# Side-chain recognition between a minibinder and YhbY

The target was the ribosome assembly RNA-binding protein YhbY from Myxococcota: MELKGKQRRHLRALGHHLEPVVYVGRNGLGEPQYEAIRQALYDHELIKIKLGKGAEIDLKEMVESIVANTRAACVQTLGKTALFYAPNPDHQRIKLPDPEKDGEDEGEEKP

The starting design was an 89-residue minibinder: QIYRFRLGDYTVLVYYERDRGETTLYFRVYDRNGRELFRQDLDVDLDDVYAYADLFYRNGDTYIKLVARFRDDDGDGIMKLTLRVRRRR

This is the structural model for those sequences.
């Protein structure tokens, strides 16, 4: 999914104090890990995932694999952690700022 | 040290092994037939590990909740997982 700058800043602020709920270790990522991530996103919408000590993939590979195998967008990376967002399709809890309202106020007539 | 939870048809193991100052934390979930449903190996800094697991039902599906507290390279680490282990109809 595509996130606009205003939306990304909002999600970063919400996620600042989150603790990682998923770790990627020596076993890397496979379908059981992707299922756990999908469940965590369904439950929380916004989660941190940490690349554990001893993992044989790097953070970029972890992020690419998770984005490719889930519906999540990566909001931020910091150190060995990455923040992921996916709206719950049944009950969205996190309200994203509307980028169209900003565009409406800043329309073609803004000098 | 080993944490073993027998939760209905499922077994959850959280244990560690220390070798030459290095500690590996292991997570395993098995069904009643011994089939492995989940595994994770993490290198951690200390063997001061706490784990908790429980089984619950939500909308007819069976879930395992697994929480583990440990120390990693950033200090205190906590892992909280919810695994759907059976869909019931």
């Amino acid at each position: 999914m595509e996130l606009k700058g205003k939306q990304r800043r909002h999600l970063r602020a919400l996620g600042h104090h989150l603790e990682p709920v998923v770790y990627v270790g020596r076993n890397g990522l496979g379908e059981p890990q992707y299922e756990a991530i999908r469940q965590a996103l369904y439950d929380h919408e916004l989660i941190k995932i940490k690349l554990g000590k001893g993992a044989e993939i790097d953070l970029k590979e972890m992020v690419e694999s998770i984005v490719a195998n889930t519906r999540a967008a990566c909001v931020q990376t910091l150190g060995k952690t990455a923040l992921f967002y996916a709206p719950n399709p049944d009950h969205q809890r996190i309200k994203l700022p509307d980028p169209e309202k900003d565009g409406e106020d800043e329309g073609e007539e803004k000098p | 040290q080993i944490y073993r939870f027998r939760l209905g048809d499922y077994t959850v193991l959280v244990y560690y092994e220390r070798d030459r100052g290095e500690t590996t934390l292991y997570f395993r979930v098995y069904d009643r037939n011994g089939r492995e449903l989940f595994r994770q190996d993490l290198d951690v800094d200390l063997d001061d590990v706490y784990a908790y697991a429980d089984l619950f039902y939500r909308n007819g599906d069976t879930y395992i909740k697994l929480v583990a507290r440990f120390r990693d390279d950033d200090g205190d680490g906590i892992m909280k997982l919810t695994l759907r282990v059976r869909r019931r109809r």

The site centred on a target strand containing Tyr23 and the loop that follows it, with Arg26 and Asn27. On one side lay a helix bearing Pro32 through Gln39, and on the other the basic residues Lys50 and Lys53. The binder approached mainly with its fourth and seventh strands and an acidic loop at positions 72–74.

All structures and changes in binding described here were computed, and none was checked by experiment. Each trial was compared with the incumbent, the best design up to that point.

## Trial 1: D45E/I78A

This pair was predicted to improve binding and became the incumbent. Binder Glu45 kept the salt bridge that aspartate had made to target Lys53. On the seventh strand, Ile78 had only grazed target Glu19, Pro20 and Tyr23, and alanine still brushed the latter two. Binder Gln40 gained a hydrogen bond to the Tyr23 backbone. Trimming a poorly used side chain may have let the strands settle, although neither mutation was tested alone.

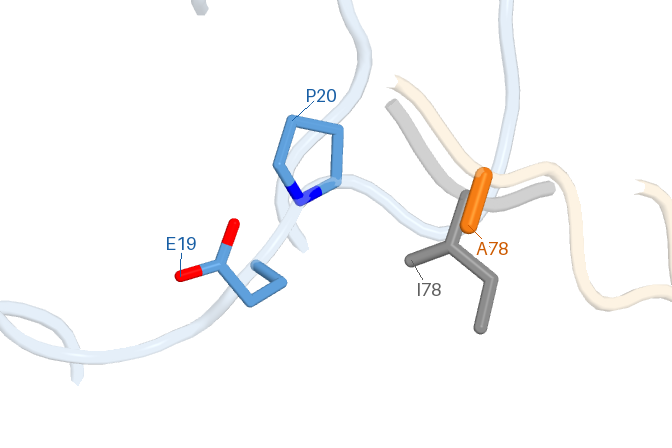
I78A near target Glu19 and Pro20, with the old side chain in gray, the new one in orange and target residues in blue. Each close-up shows one of several predicted models, with close polar atoms joined by dashes; a bond that most other predictions lack is treated as absent in the text.

## Trial 2: D43E

D43E gave a predicted gain and was carried forward. On the binder's fourth strand, Asp43 had formed a salt bridge with target Arg26 and rested against Lys53. Glutamate kept only the packing, so the contacts did not explain the gain.

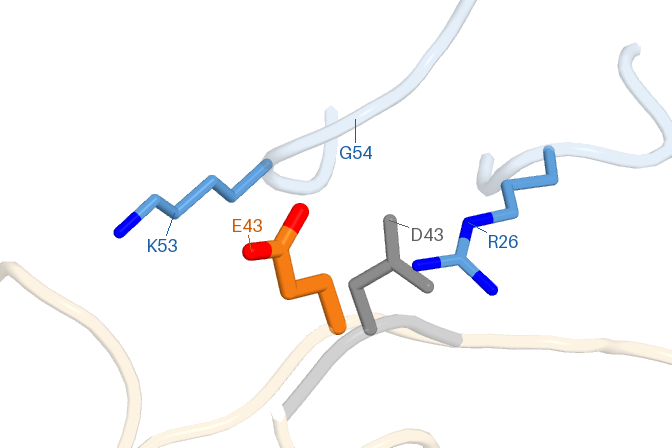
D43E with target Arg26, Lys53 and Gly54.

## Trial 3: D72T/K80Q/T82I

This combination was predicted to impair binding severely and was discarded. Binder Asp72 had hydrogen-bonded to target Tyr23 and paired with Lys50; threonine made no steady contact, and neighbouring Asp73 also lost Lys50. Binder Gln80 preserved the backbone pairing with target Val21 but gave up lysine's salt bridge to Glu19. Ile82 only skimmed the target helix, where threonine had packed against Gln39. Polar contacts had apparently been surrendered with little in return.

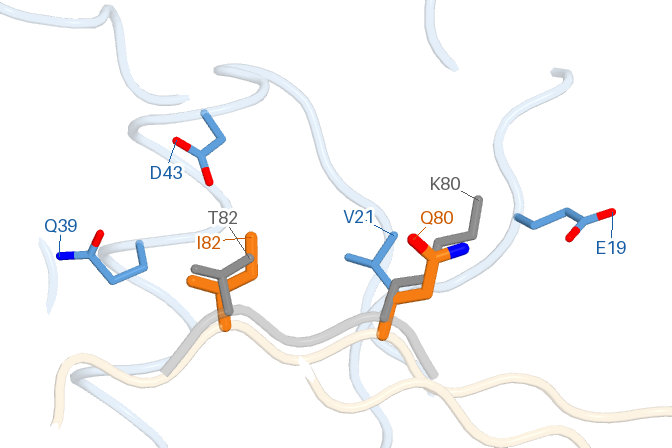
K80Q and T82I with target Glu19, Val21, Gln39 and Asp43.

## Trial 4: E22K

E22K was predicted to be neutral and was not retained. On the binder's third strand, a salt bridge to target Arg26 gave way to two neighbouring positive charges, and binder Gln40 lost its hydrogen bond to the target Gly25 backbone. Tolerance of the charge reversal suggested that this bridge contributed little.

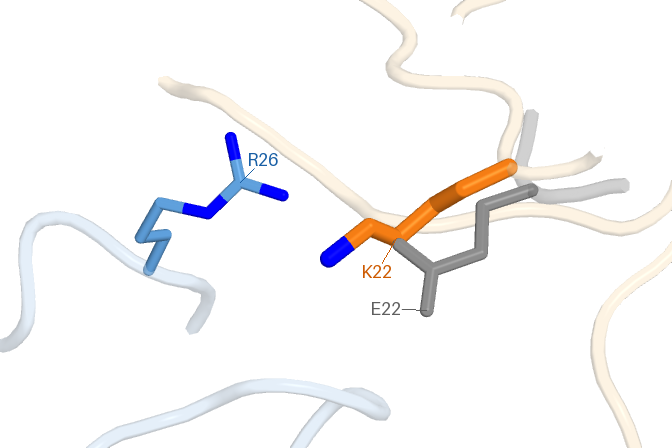
E22K beside target Arg26.

## Trial 5: D73V/D74A/M79F

A large predicted loss ruled out this variant. Replacing the binder's two loop aspartates removed their salt bridges to target Lys50 and, for Asp73, to target Lys80. Phe79 packed against target Val22 as well as Tyr23, but binder Leu42, Phe70 and Asp72 lost packing or hydrogen bonding with that tyrosine. Either the missing charges or crowding by the new ring could have been responsible.

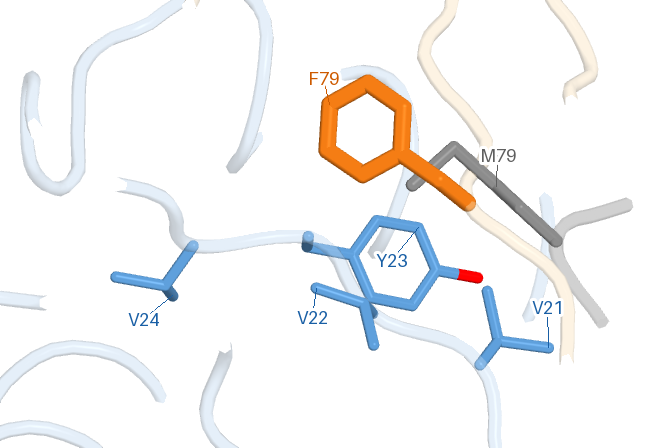
M79F with target Val21, Val22, Tyr23 and Val24.

## Trial 6: L81Y

L81Y was predicted to destabilize the complex strongly and was rejected. Leucine, on the binder's seventh strand, had packed against target Val22. Tyrosine kept that contact, reached Ala36 and hydrogen-bonded to the Tyr23 backbone, while binder Gln40 lost its bond to target Gly25. Despite its added contacts, the ring was probably too bulky for the space between the target's strand and helix.

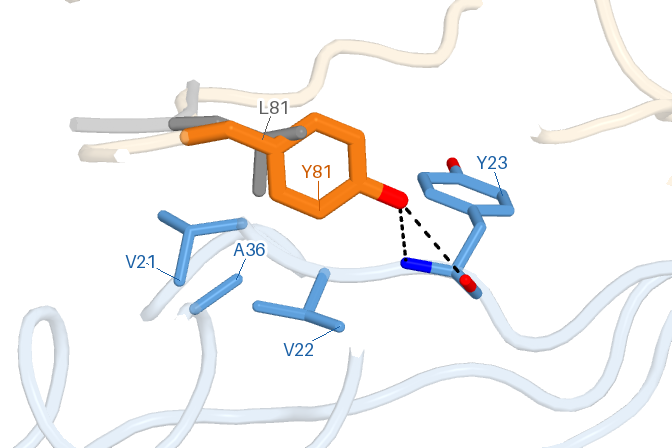
L81Y with target Val21, Val22, Tyr23 and Ala36.

## Trial 7: Q40D/K80Q/T82I

These mutations were predicted to be beneficial together, and the variant became the incumbent. The binder shifted on the target. Gln40 had bonded to the backbone of target Tyr23 and Gly25, whereas Asp40 engaged the backbone of Arg26 and Asn27, along with Gln33. A short carboxylate is well suited to accepting hydrogen bonds from a loop's amide groups.

Binder Ile82 now packed against target Glu35, Ala36 and Gln39 and made a backbone hydrogen bond with Pro32. Gln80 bonded to the target Val21 backbone, without the old bridge to Glu19. Binder Asp41 and Arg58 gained salt bridges to target Arg26 and Glu35, respectively. Since K80Q/T82I had also appeared in trial 3, its value seemed to depend on the accompanying mutation and the pose.

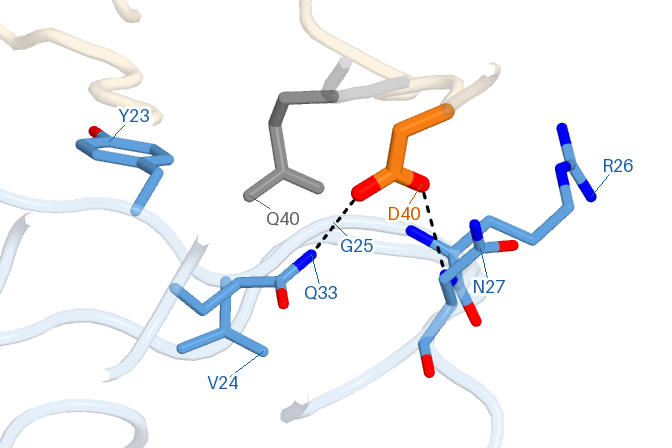
Q40D with target Tyr23, Val24, Gly25, Arg26, Asn27 and Gln33.

## Trial 8: F38Y/D40E/D41F

This fourth-strand variant was predicted to be highly deleterious and was dropped. Binder Tyr38 kept phenylalanine's packing on target Pro32 and added hydrogen bonds to Asn27 and Gln33, while Glu40 preserved most of aspartate's contacts. Phe41 retained the backbone pairing with target Arg26 but could not form the salt bridge. That lost charge, or strain from fitting the longer Glu40, may have outweighed the new bonds.

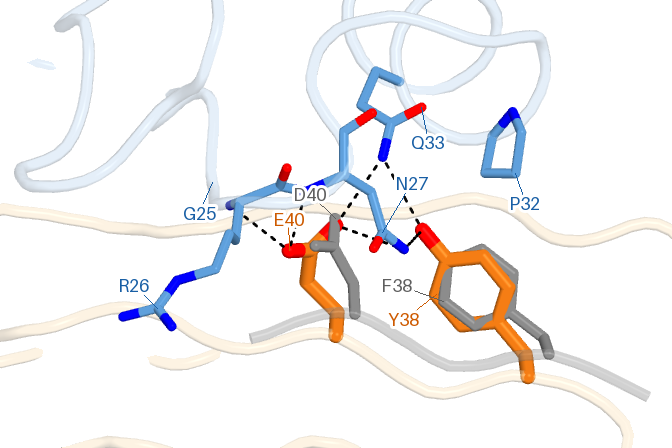
D40E and F38Y with target Gly25, Arg26, Asn27, Pro32 and Gln33.

## Trial 9: D72T

On its own, D72T was predicted to stabilize the complex, and it joined the incumbent. Binder Asp72 had contacted target Tyr23 and Lys50; threonine only brushed Tyr23, and binder Asp74 lost its bridge to Lys50 too. These losses offered no explanation for the gain. All three mutations of trial 3 had now been accepted, this time in the presence of Asp40.

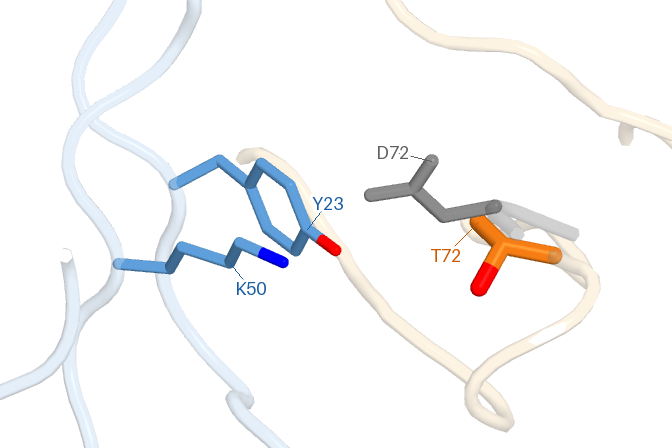
D72T with target Tyr23 and Lys50.

## Trial 10: E43D/A78Y

The pair was predicted to impair binding and was set aside. In the shifted pose, binder Glu43 bridged to target Arg26 and packed on Lys53, and aspartate did the same. Tyr78 kept alanine's contact with target Val21 and its backbone bond to Tyr23 but lost the one to Pro20. A large side chain may have disturbed the close approach of the two backbones.

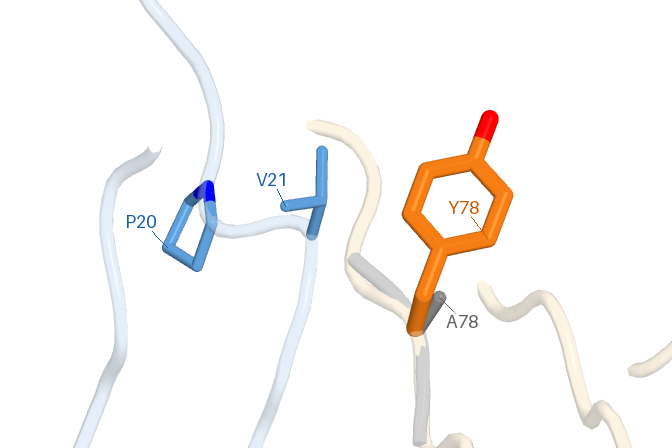
A78Y with target Pro20 and Val21.

## Trial 11: D76K/G77Y

These mutations brought a large predicted loss, leaving the incumbent in place. Lysine at binder position 76 removed a like-charge encounter with target Glu19, but also the backbone hydrogen bond to it. Tyr77 packed against target Pro20 and Tyr23, which glycine had scarcely reached. The start of the seventh strand may have needed that bond, or glycine's flexibility, more than extra packing.

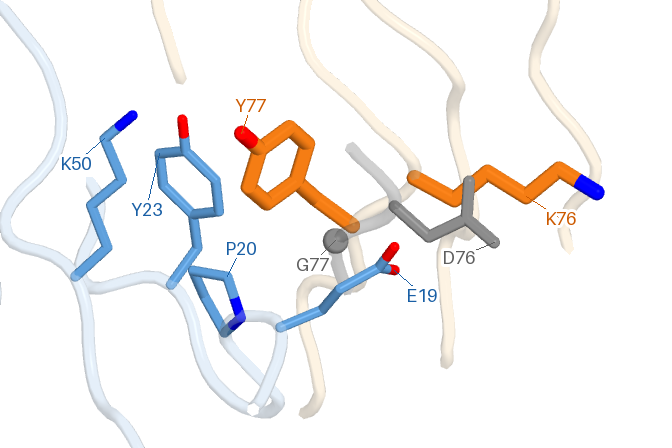
G77Y and D76K with target Glu19, Pro20, Tyr23 and Lys50.

## Trial 12: E43D

Alone, E43D was predicted to be neutral, so glutamate stayed. Both acids bridged to target Arg26 and packed against Lys53. The advantage of glutamate in trial 2 was thus not evident in this background, and A78Y became the likely cause of the loss in trial 10.

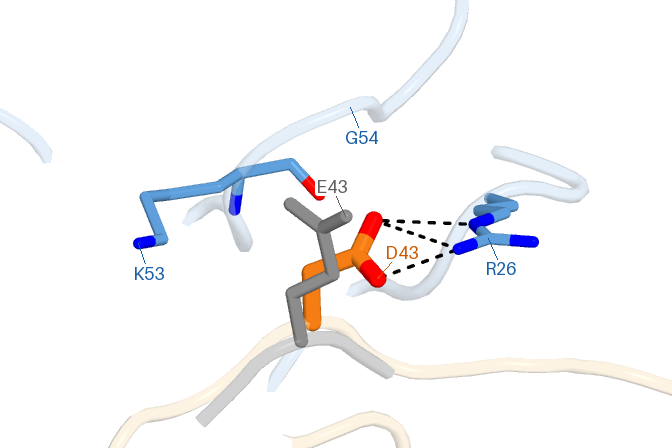
E43D with target Arg26, Lys53 and Gly54.

## Trial 13: D40S/L81V

Shortening both side chains was predicted to be deleterious, and neither mutation was kept. Binder Ser40 lost aspartate's hydrogen bonds to target Arg26, Asn27 and Gln33, while Val81 still packed against Pro32 and Gln33 as leucine had. The contacts pointed toward position 40, although the two effects were not separated.

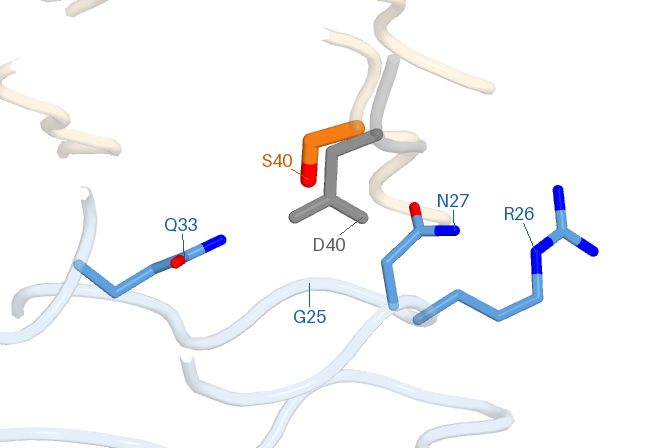
D40S with target Gly25, Arg26, Asn27 and Gln33.

## Trial 14: E43Y

E43Y left predicted binding essentially unchanged and was not adopted. The binder's tyrosine exchanged the salt bridge to target Arg26 for a hydrogen bond and lay against Arg26, Lys53 and Gly54. Broader packing plausibly compensated for the missing charge.

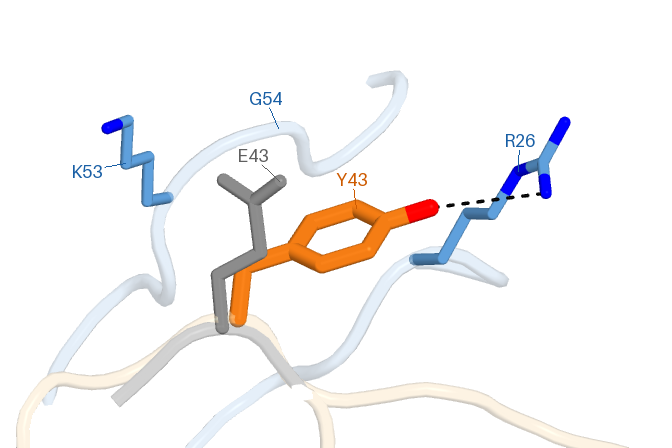
E43Y with target Arg26, Lys53 and Gly54.

## Trial 15: L42K/F70E

This variant was predicted to destabilize the complex greatly and was discarded. Binder Leu42 and Phe70, on the fourth and sixth strands, had both packed against target Tyr23. With charged residues in their place, the binder could not be positioned reliably. The likely cause was loss of a nonpolar seat for the tyrosine ring, though the binder's own fold may also have suffered.

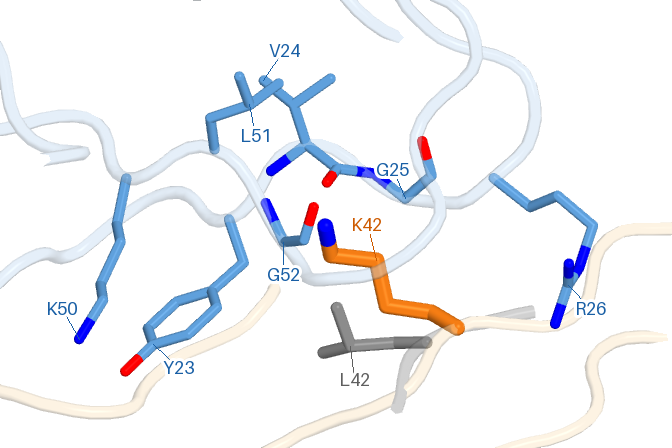
L42K, laid onto the incumbent's pose, with target Tyr23, Val24, Gly25, Arg26, Lys50, Leu51 and Gly52.

## Trial 16: D40S/A78E/M79L

A severe predicted loss excluded this combination. In the incumbent, binder Asp40 had gripped the target's Arg26–Asn27 loop, Ala78 had paired with the backbone at Pro20 and Tyr23, and Met79 had rested on Gly25. The variant's placement was too uncertain to assign new contacts, but both main binding strands may have been weakened at once.

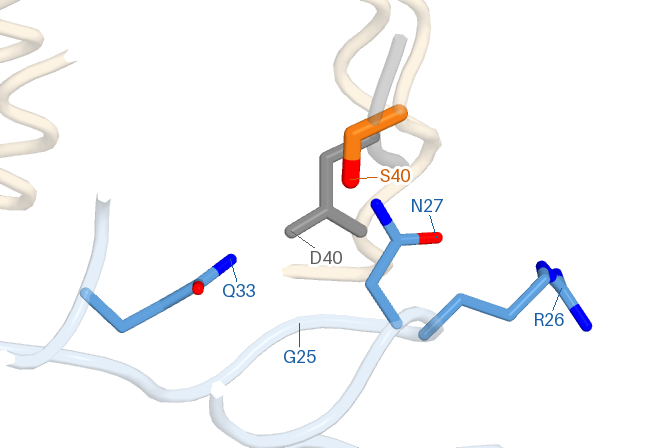
D40S, laid onto the incumbent's pose, with target Gly25, Arg26, Asn27 and Gln33.

## Trial 17: R58H/F70A

R58H/F70A was predicted to impair binding sharply and was rejected. No dependable model of the complex emerged. Histidine, shorter and mostly uncharged, would poorly replace binder Arg58 in its salt bridge to target Glu35, and alanine would remove the ring that Phe70 had laid against target Tyr23. Either could have accounted for the loss.

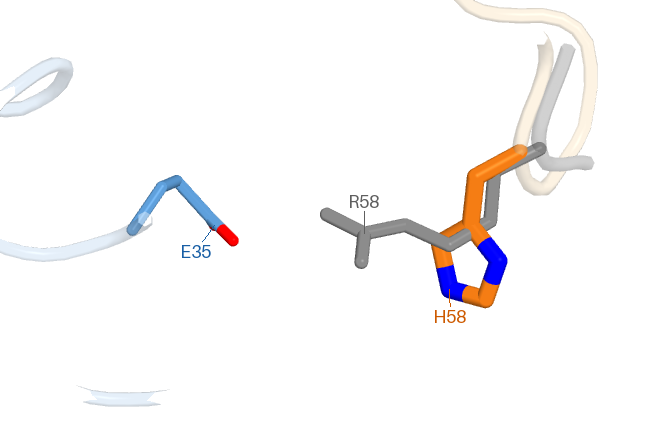
R58H, laid onto the incumbent's pose, with target Glu35.

## The final design

The best design was the incumbent from trial 9, carrying Q40D/D43E/D45E/D72T/I78A/K80Q/T82I. Its interface was modelled with confidence, and its predicted binding was far better than that of the starting design.

Its sequence was: QIYRFRLGDYTVLVYYERDRGETTLYFRVYDRNGRELFRDDLEVELDDVYAYADLFYRNGDTYIKLVARFRTDDGDGAMQLILRVRRRR

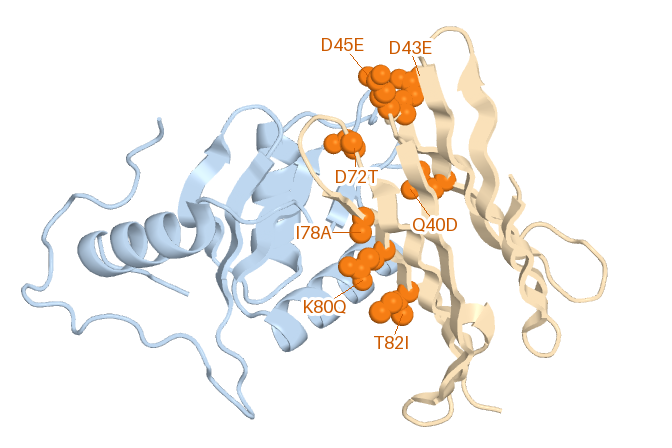
The final complex, with the target in pale blue, the binder in pale orange and side chains that differ from the start as orange spheres.

## What the predictions favored at this site

The predictions favored a binder that followed the target's backbone closely with two strands. On one, Asp40 bonded to the Arg26–Asn27 loop and Gln33, and Asp41 paired with Arg26. On the other, a small residue at 78 sat against the target's Pro20–Tyr23 stretch, while aliphatic Leu81 and Ile82 covered the helix. Nonpolar Leu42 and Phe70 supported target Tyr23, and Arg58 complemented target Glu35. Much of this rested on grouped mutations, so individual contributions remained inferences.

Binder position 43 accepted either acid or tyrosine, position 22 tolerated charge reversal in the earlier pose, and threonine was preferred to aspartate at 72 once Asp40 was present. The predictions disfavored variants that placed aromatic bulk at 77, 78, 79 or 81, replaced Asp40, or stripped the nonpolar surface around target Tyr23. Extra contacts alone were a poor guide to predicted binding.